# Reading a Helical Interface on Ribosomal Protein bL17

One phenylalanine gives this site its character: it is the only one there, a flat aromatic ring on a helix surrounded by small hydrophobic residues and a good deal of positive charge. The target is the large ribosomal subunit protein bL17 from Chloroflexota, and the binder is a 64-residue minibinder made of three helices. All structures and all outcomes here are computed by a prediction model; none is measured in a laboratory.

Target sequence: MAHLRAGKKFGHGQGHRNAIMKGLVRSLVLHEQIKTTEAKAKATRPVAEKIISLGCRAARVLDQGDTPENRAKAVHLRRQAFAFIQDNVVIRKVFDDLASRYKDRAGGYTRVVKLGHRTGDAAPISVIELVG

Starting binder sequence: GEGGEEEEEEEEEYEYIQMVISIMLNLYGDDEEIQRKLEALAEKVEREPMSLDEFLKLLEEITQ

A model of the two together, with the target as the first chain:
Amino acid sequence: MAHLRAGKKFGHGQGHRNAIMKGLVRSLVLHEQIKTTEAKAKATRPVAEKIISLGCRAARVLDQGDTPENRAKAVHLRRQAFAFIQDNVVIRKVFDDLASRYKDRAGGYTRVVKLGHRTGDAAPISVIELVG
Amino acid sequence: GEGGEEEEEEEEEYEYIQMVISIMLNLYGDDEEIQRKLEALAEKVEREPMSLDEFLKLLEEITQ
Repeated sequence: MAHLRAGKKFGHGQGHRNAIMKGLVRSLVLHEQIKTTEAKAKATRPVAEKIISLGCRAARVLDQGDTPENRAKAVHLRRQAFAFIQDNVVIRKVFDDLASRYKDRAGGYTRVVKLGHRTGDAAPISVIELVG
Repeated sequence: GEGGEEEEEEEEEYEYIQMVISIMLNLYGDDEEIQRKLEALAEKVEREPMSLDEFLKLLEEITQ
């Protein structure tokens, strides 16, 4: 019975989980560096990298030529990112700024730097940041 | 502030795994092959305990 622990221990819904990650990705995109627990930094990384990759793909498509076809592809990619983060400021930064920075990069737009613990019993702290 | 209400949690890793799976299933909704692999990973997470590091390694293999 593989689903014994899904949701029933804590009562958390999908909306709560998504809001936590949306906030972390939003902060990373806006501030380009955030300090948080190691677990949060690690979990944020694949989501943030996928969002940034959508922007990079859109930029590469538009670099091939500003045609109606290429604009439609870019709109589709922007819409995929917006479905996760319904925040035009964040989406504009990804697609208009970060994408320009990273479109020639072969991936790896973020990194996690471990900072250790504040005290001996505290959760490990890390920085997640956009590479630069 | 600290010391008052820390209830977190070894189950915090499980919550992050579930957050990431749910989000990645949506973000890869247009890629049927990756979608199938993500669904299989979601089922594996439900069947067996898995650390966050192990989960992220498997996720990276699927999405590369």

The phenylalanine is F84 of the target. Near it lie V47, I51 and P46, with the basic residues R17, K40, K42 and K50 around them. In the starting design, the binder's helix 1 covers most of this surface through Y16, M19, V20, I23, M24 and L27. Its helix 3 adds L52, L56 and L59, plus D53, which forms a salt bridge with target K42. Each candidate below carries two mutations and is compared with the reference, the best design so far. Try to guess each outcome before reading on.

## 1. E2D + D53Y

E2D sits in the loop before helix 1, and D53Y in helix 3. This candidate scores below the reference in the model. E2 touches target R118 only lightly, and D2 loses even that. D53 gives up its salt bridge with K42, and Y53 finds no steady partner. The lost charge pairing probably matters, since tyrosine carries no negative charge, but the pose also shifts and the two mutations are not separated. The starting design stays the reference.

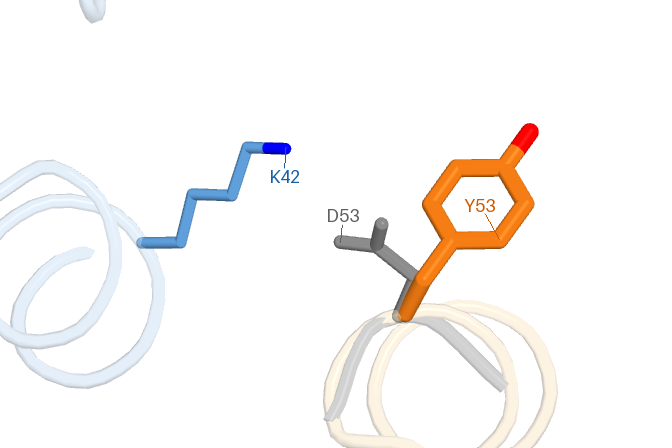
Close-up of D53Y near target K42, with the old side chain in gray, the new one in orange and the target in blue. Throughout, dashed lines are the polar contacts of just the one model drawn; the description keeps to bonds found in a majority of the models.

## 2. Y16M + S22D

Both mutations are in helix 1. By the model, this candidate is more likely to bind than the reference. M16 covers the same target residues as Y16 did: A39, K40 and A43. S22 only grazes N18, whereas D22 reaches Q14 and forms a salt bridge with R17. The pose shifts too, and the binder's E12 now hydrogen-bonds to T37 and contacts A39. An acid facing an arginine is a plausible reason for the gain, though the pair leaves the credit shared. Both mutations are carried forward into the new reference.

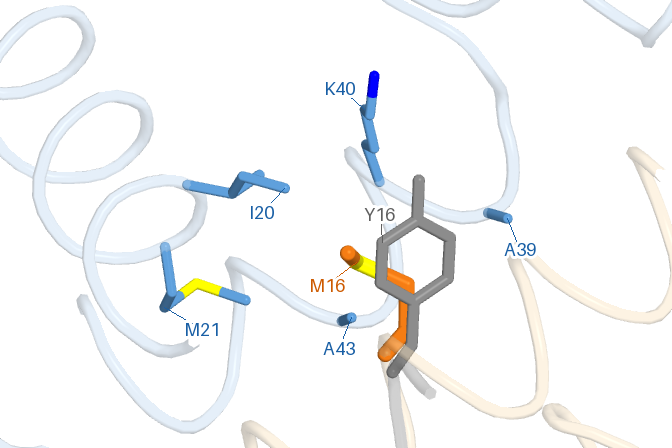
Close-up of Y16M with target residues I20, M21, A39, K40 and A43.

## 3. E9R + D30P

E9R is near the start of helix 1, and D30P is in the loop after it. In the prediction, the candidate comes out level with the reference. E9 brushes target P124 and D30 brushes H76 and Q80; neither replacement keeps a steady contact. Contacts this light may simply contribute little. The reference is unchanged.

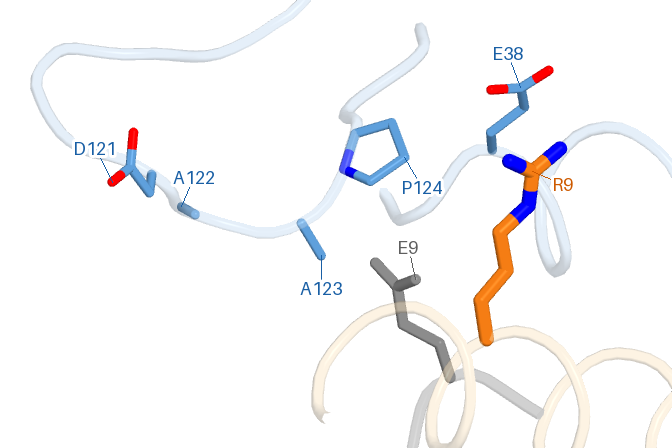
Close-up of E9R with target residues E38, D121, A122, A123 and P124.

## 4. L27I + L52D

L27I lies toward the end of helix 1, and L52D in helix 3. The candidate is expected to be a much weaker binder. In the reference, L27 rests against K50 and I51, while L52 covers A39. With both changed, the model no longer settles on a trustworthy arrangement, so the new contacts cannot be read. A charged aspartate in place of a greasy leucine is a likely burden, but L27I may share the blame. The reference stands.

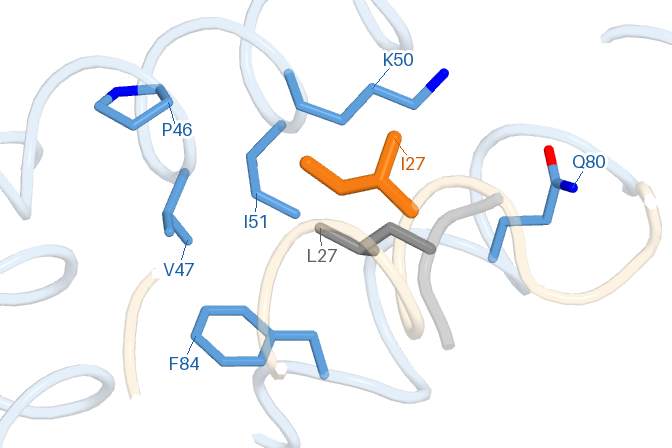
Close-up of L27I, the variant laid onto the earlier design's pose, with target residues P46, V47, K50, I51, Q80 and F84.

## 5. M16R + L27Y

Both mutations are in helix 1. This candidate falls far behind in the prediction. M16 covers A39, K40 and A43, and L27 covers K50 and I51; after the change, no reliable pose remains. Arginine at 16 would bring positive charge toward K40, which probably repels it. How much L27Y adds to the damage is not isolated. The reference is kept.

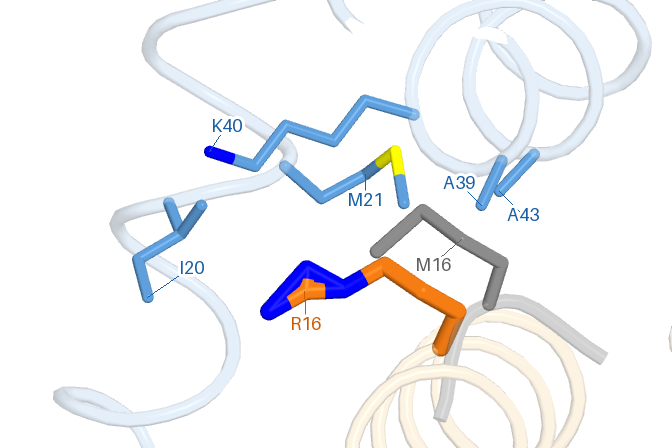
Close-up of M16R with target residues I20, M21, A39, K40 and A43.

## 6. E12L + M16S

These two mutations sit one turn apart in helix 1. The candidate scores far below the reference in the model. E12 hydrogen-bonds to T37, touches A39 and pairs its charge with K40; L12 keeps only faint contact with all three. S16 likewise loosens its hold on A39, K40 and A43. The pose moves, and L27 gains contact with F84, which does not make up the loss. Leucine cannot form a salt bridge, which may explain part of the drop. The reference remains.

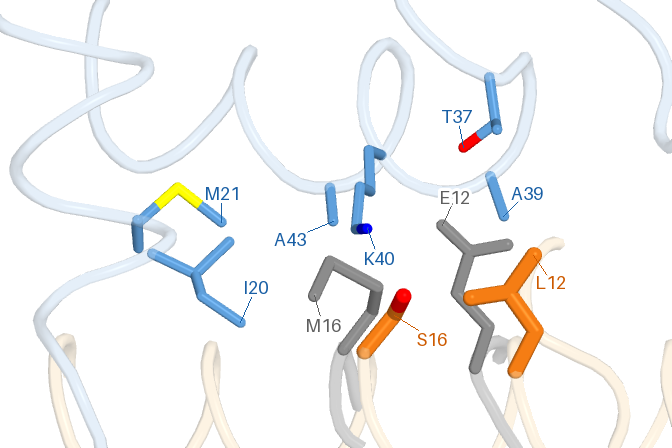
Close-up of E12L and M16S with target residues I20, M21, T37, A39, K40 and A43.

## 7. E9N + D53Y

E9N is in helix 1 and D53Y in helix 3. By the model, this candidate is less likely to bind than the reference. N9 loses the light touch on P124, and Y53 again has no steady contact where D53 had its salt bridge with K42. Elsewhere, E12 loses its salt bridge with K40 and its packing against T37, and I23 leaves N18. Less charge pairing with the lysines is the likely theme, though the mutations arrive together. The reference holds.

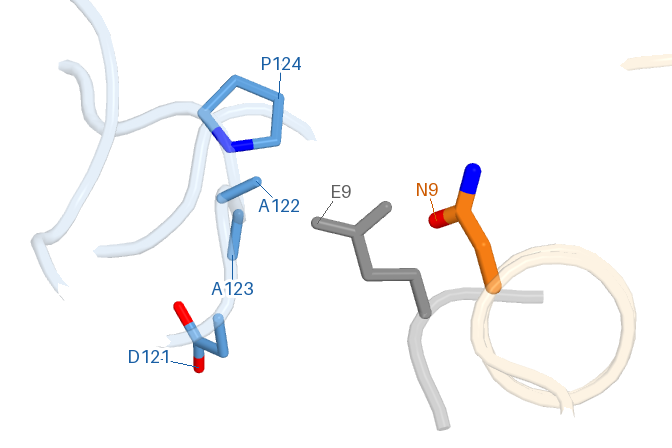
Close-up of E9N with target residues D121, A122, A123 and P124.

## 8. M16D + M19T

Both mutations are in helix 1. The model puts this candidate on a par with the reference. D16 keeps contact with K40 and A43 and adds a salt bridge with K40. T19 gives up I20 but hydrogen-bonds to R17, which E15 now touches as well. Meanwhile E12 loses its contacts with T37 and A39. The new polar contacts may offset the lost ones. No change is made to the reference.

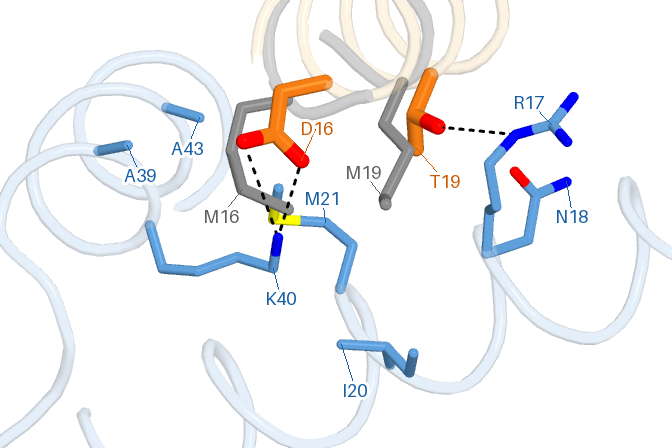
Close-up of M16D and M19T with target residues R17, N18, I20, M21, A39, K40 and A43.

## 9. D30N + L52M

D30N is in the loop after helix 1, and L52M in helix 3. Nothing separates this candidate from the reference in the prediction. N30 still touches H76 faintly. M52 trades A39 for K42 and A43, and E9 gains contact with P124. Methionine is hydrophobic like leucine, so the swap plausibly costs little. The reference carries on.

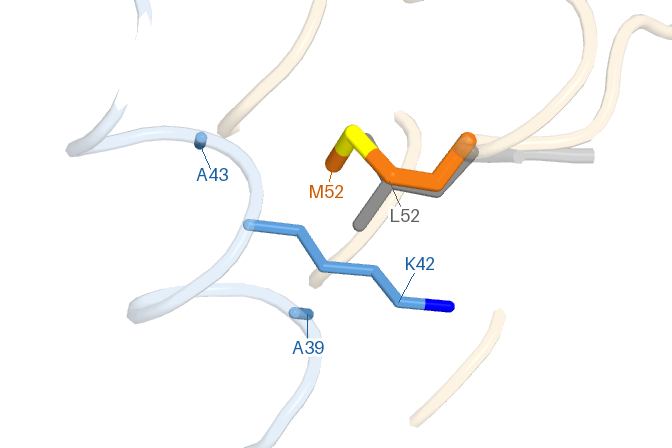
Close-up of L52M with target residues A39, K42 and A43.

## 10. I23V + L27Y

Both mutations are in helix 1. The candidate is expected to be a weaker binder than the reference. V23 keeps V47 and F84 but loses N18 and M21. Y27 keeps K50 and exchanges I51 for L54. Q18, M19 and M24 each pick up a contact, while L56 leaves P46. The bulkier, partly polar tyrosine may suit this spot less well than leucine, but I23V is not ruled out as a cause. The reference stays.

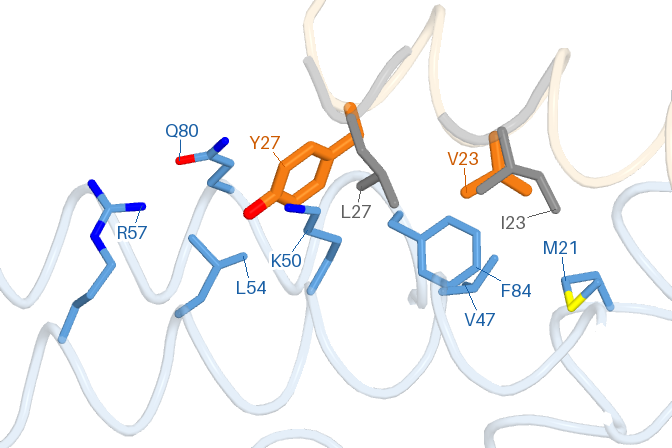
Close-up of I23V and L27Y with target residues M21, V47, K50, L54, R57, Q80 and F84.

## 11. M19I + I23A

Both mutations are again in helix 1. This candidate comes out ahead of the reference in the prediction. I19 keeps R17 and I20 and adds M21. A23 gives up N18 and M21 but holds V47 and F84. Around them, N26 reaches F84, L27 reaches V47 and Q18 reaches R17. The smaller alanine may leave room for these neighbors, an inference the paired test cannot confirm. Both mutations are carried forward into a new reference, alongside Y16M and S22D.

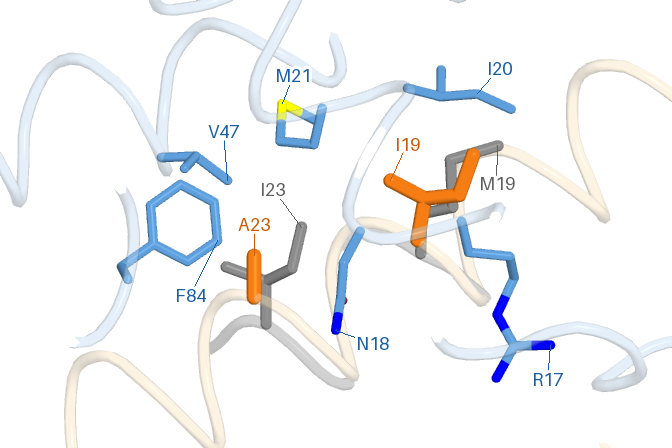
Close-up of M19I and I23A with target residues R17, N18, I20, M21, V47 and F84.

## 12. E9Q + Q18L

Both mutations are in helix 1. The candidate scores level with the reference. Q9 moves from a light touch on A123 to a firmer contact with P124. L18 keeps R17 and adds F10, while L27 loses V47. These gains and losses may cancel. The reference does not change.

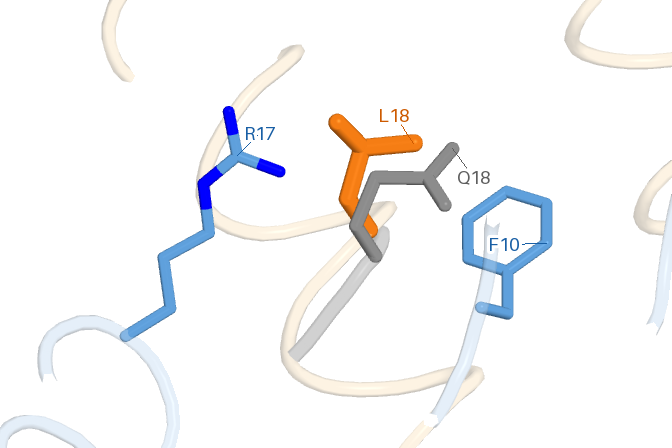
Close-up of Q18L with target residues F10 and R17.

## 13. E43A + K44Q

Both mutations are in helix 2. No difference from the reference appears in the prediction. Neither position has a steady target contact before or after, so a flat result is unsurprising. The reference is retained.

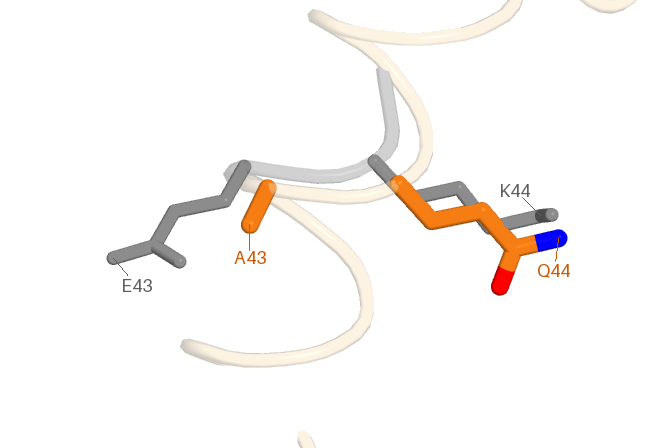
Close-up of E43A and K44Q, with no target residue close enough to be drawn.

## 14. E6Q + E61A

E6Q is in helix 1 and E61A in helix 3. By the model, the candidate is as likely to bind as the reference. Each mutation removes a negative charge, but at a position without steady target contact, which probably explains the small effect. The reference persists.

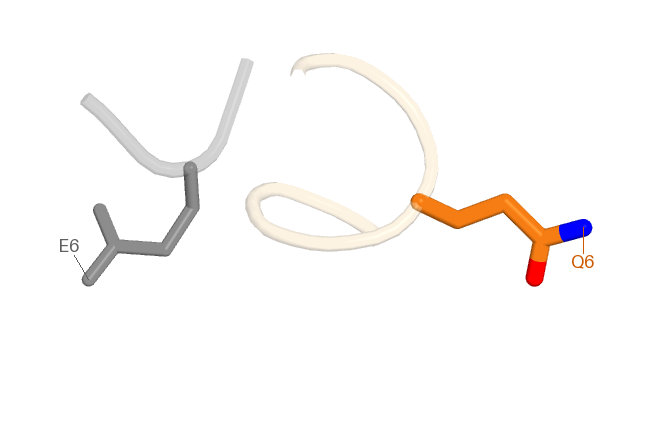
Close-up of E6Q, the old binder laid onto the new pose, with no target residue close enough to be drawn.

## 15. E9Q + N26M

Both mutations are in helix 1. The prediction again shows a tie with the reference. Q9 brushes P124 instead of A123, and M26 contacts F84 just as N26 does. The greasier side chain brings no new partner, which may be why nothing is gained. The reference is not replaced.

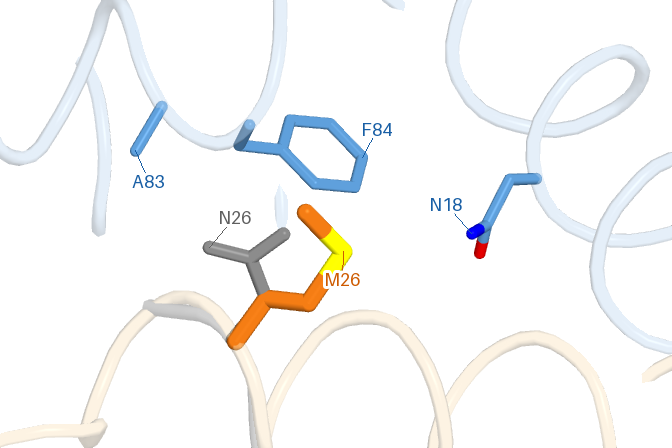
Close-up of N26M with target residues N18, A83 and F84.

## 16. Q18L + E43A

Q18L is in helix 1 and E43A in helix 2. This candidate matches the reference in the model. L18 still touches R17, A43 has no steady target contact, and L27 loses V47. The contacts alone do not show why that loss goes unpunished. The same reference continues.

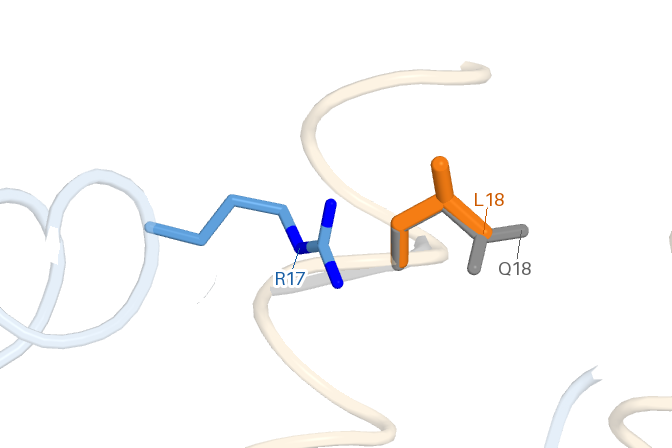
Close-up of Q18L with target residue R17.

## 17. M24E + L52K

M24E is in helix 1 and L52K in helix 3. The candidate is expected to be a far weaker binder. M24 rests on V47, and L52 on A39 and K42; with both changed, the model finds no dependable pose. Both mutations put charge where a hydrophobic side chain was, and lysine at 52 would also face K42, a likely source of repulsion. Their shares cannot be divided. The reference survives.

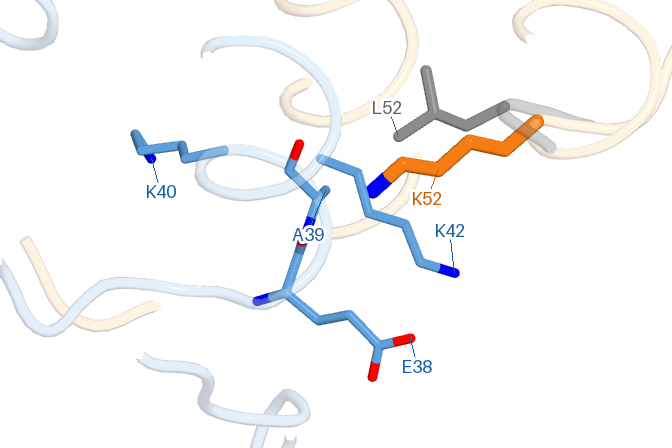
Close-up of L52K, the variant laid onto the earlier design's pose, with target residues E38, A39, K40 and K42.

## 18. Q18L + G29A

Q18L is in helix 1, and G29A in the loop that follows it. The candidate and the reference are predicted to bind about equally well. L18 exchanges R17 for F10, and position 29 has no steady target contact either way. One contact replacing another may account for the balance. The reference is unchanged.

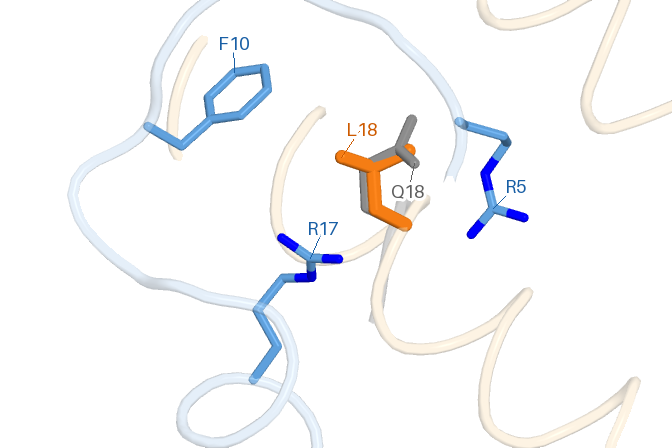
Close-up of Q18L with target residues R5, F10 and R17.

## The final design

The overall best is the reference set by M19I + I23A. It differs from the start by Y16M, M19I, S22D and I23A, and the model scores it above the starting design.

Final binder sequence: GEGGEEEEEEEEEYEMIQIVIDAMLNLYGDDEEIQRKLEALAEKVEREPMSLDEFLKLLEEITQ

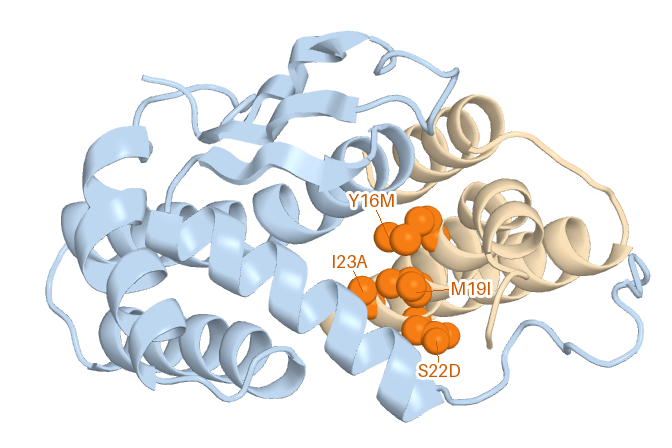
The whole final complex, with the target in pale blue, the binder in pale orange and the side chains that differ from the start as orange spheres.

## What this target wants from a binder

The predictions favor a hydrophobic stripe along helix 1, flanked by acids. L27 is the clearest anchor, meeting V47, K50, I51 and F84 in the final design. Every candidate that replaces it, with isoleucine or tyrosine, falls behind, though always with a second mutation present. M24 on V47 also seems best left hydrophobic, on the evidence of one paired test. At 23, alanine belongs to a winning pair, so more bulk toward F84 is not clearly better.

Acids suit the basic rim. D22 pairs with R17, E12 with K40 and D53 with K42. Both candidates with D53Y lose ground, and the one with E12L loses much more, but none of these mutations is tested alone. Position 16 is subtler: methionine is in the best design and aspartate holds level, while arginine and serine appear only in large failures with partners. Position 52 accepts methionine as well as leucine, whereas aspartate and lysine appear only in collapsed poses.

Positions 6, 43, 44 and 61, away from the target, appear free to vary, and Q18L changes little in any pairing. The predictions therefore advise against adding positive charge near the lysines, placing charge at 24 or 52, or giving up the acids at 12 and 53. Whether any of these designs truly binds remains unknown.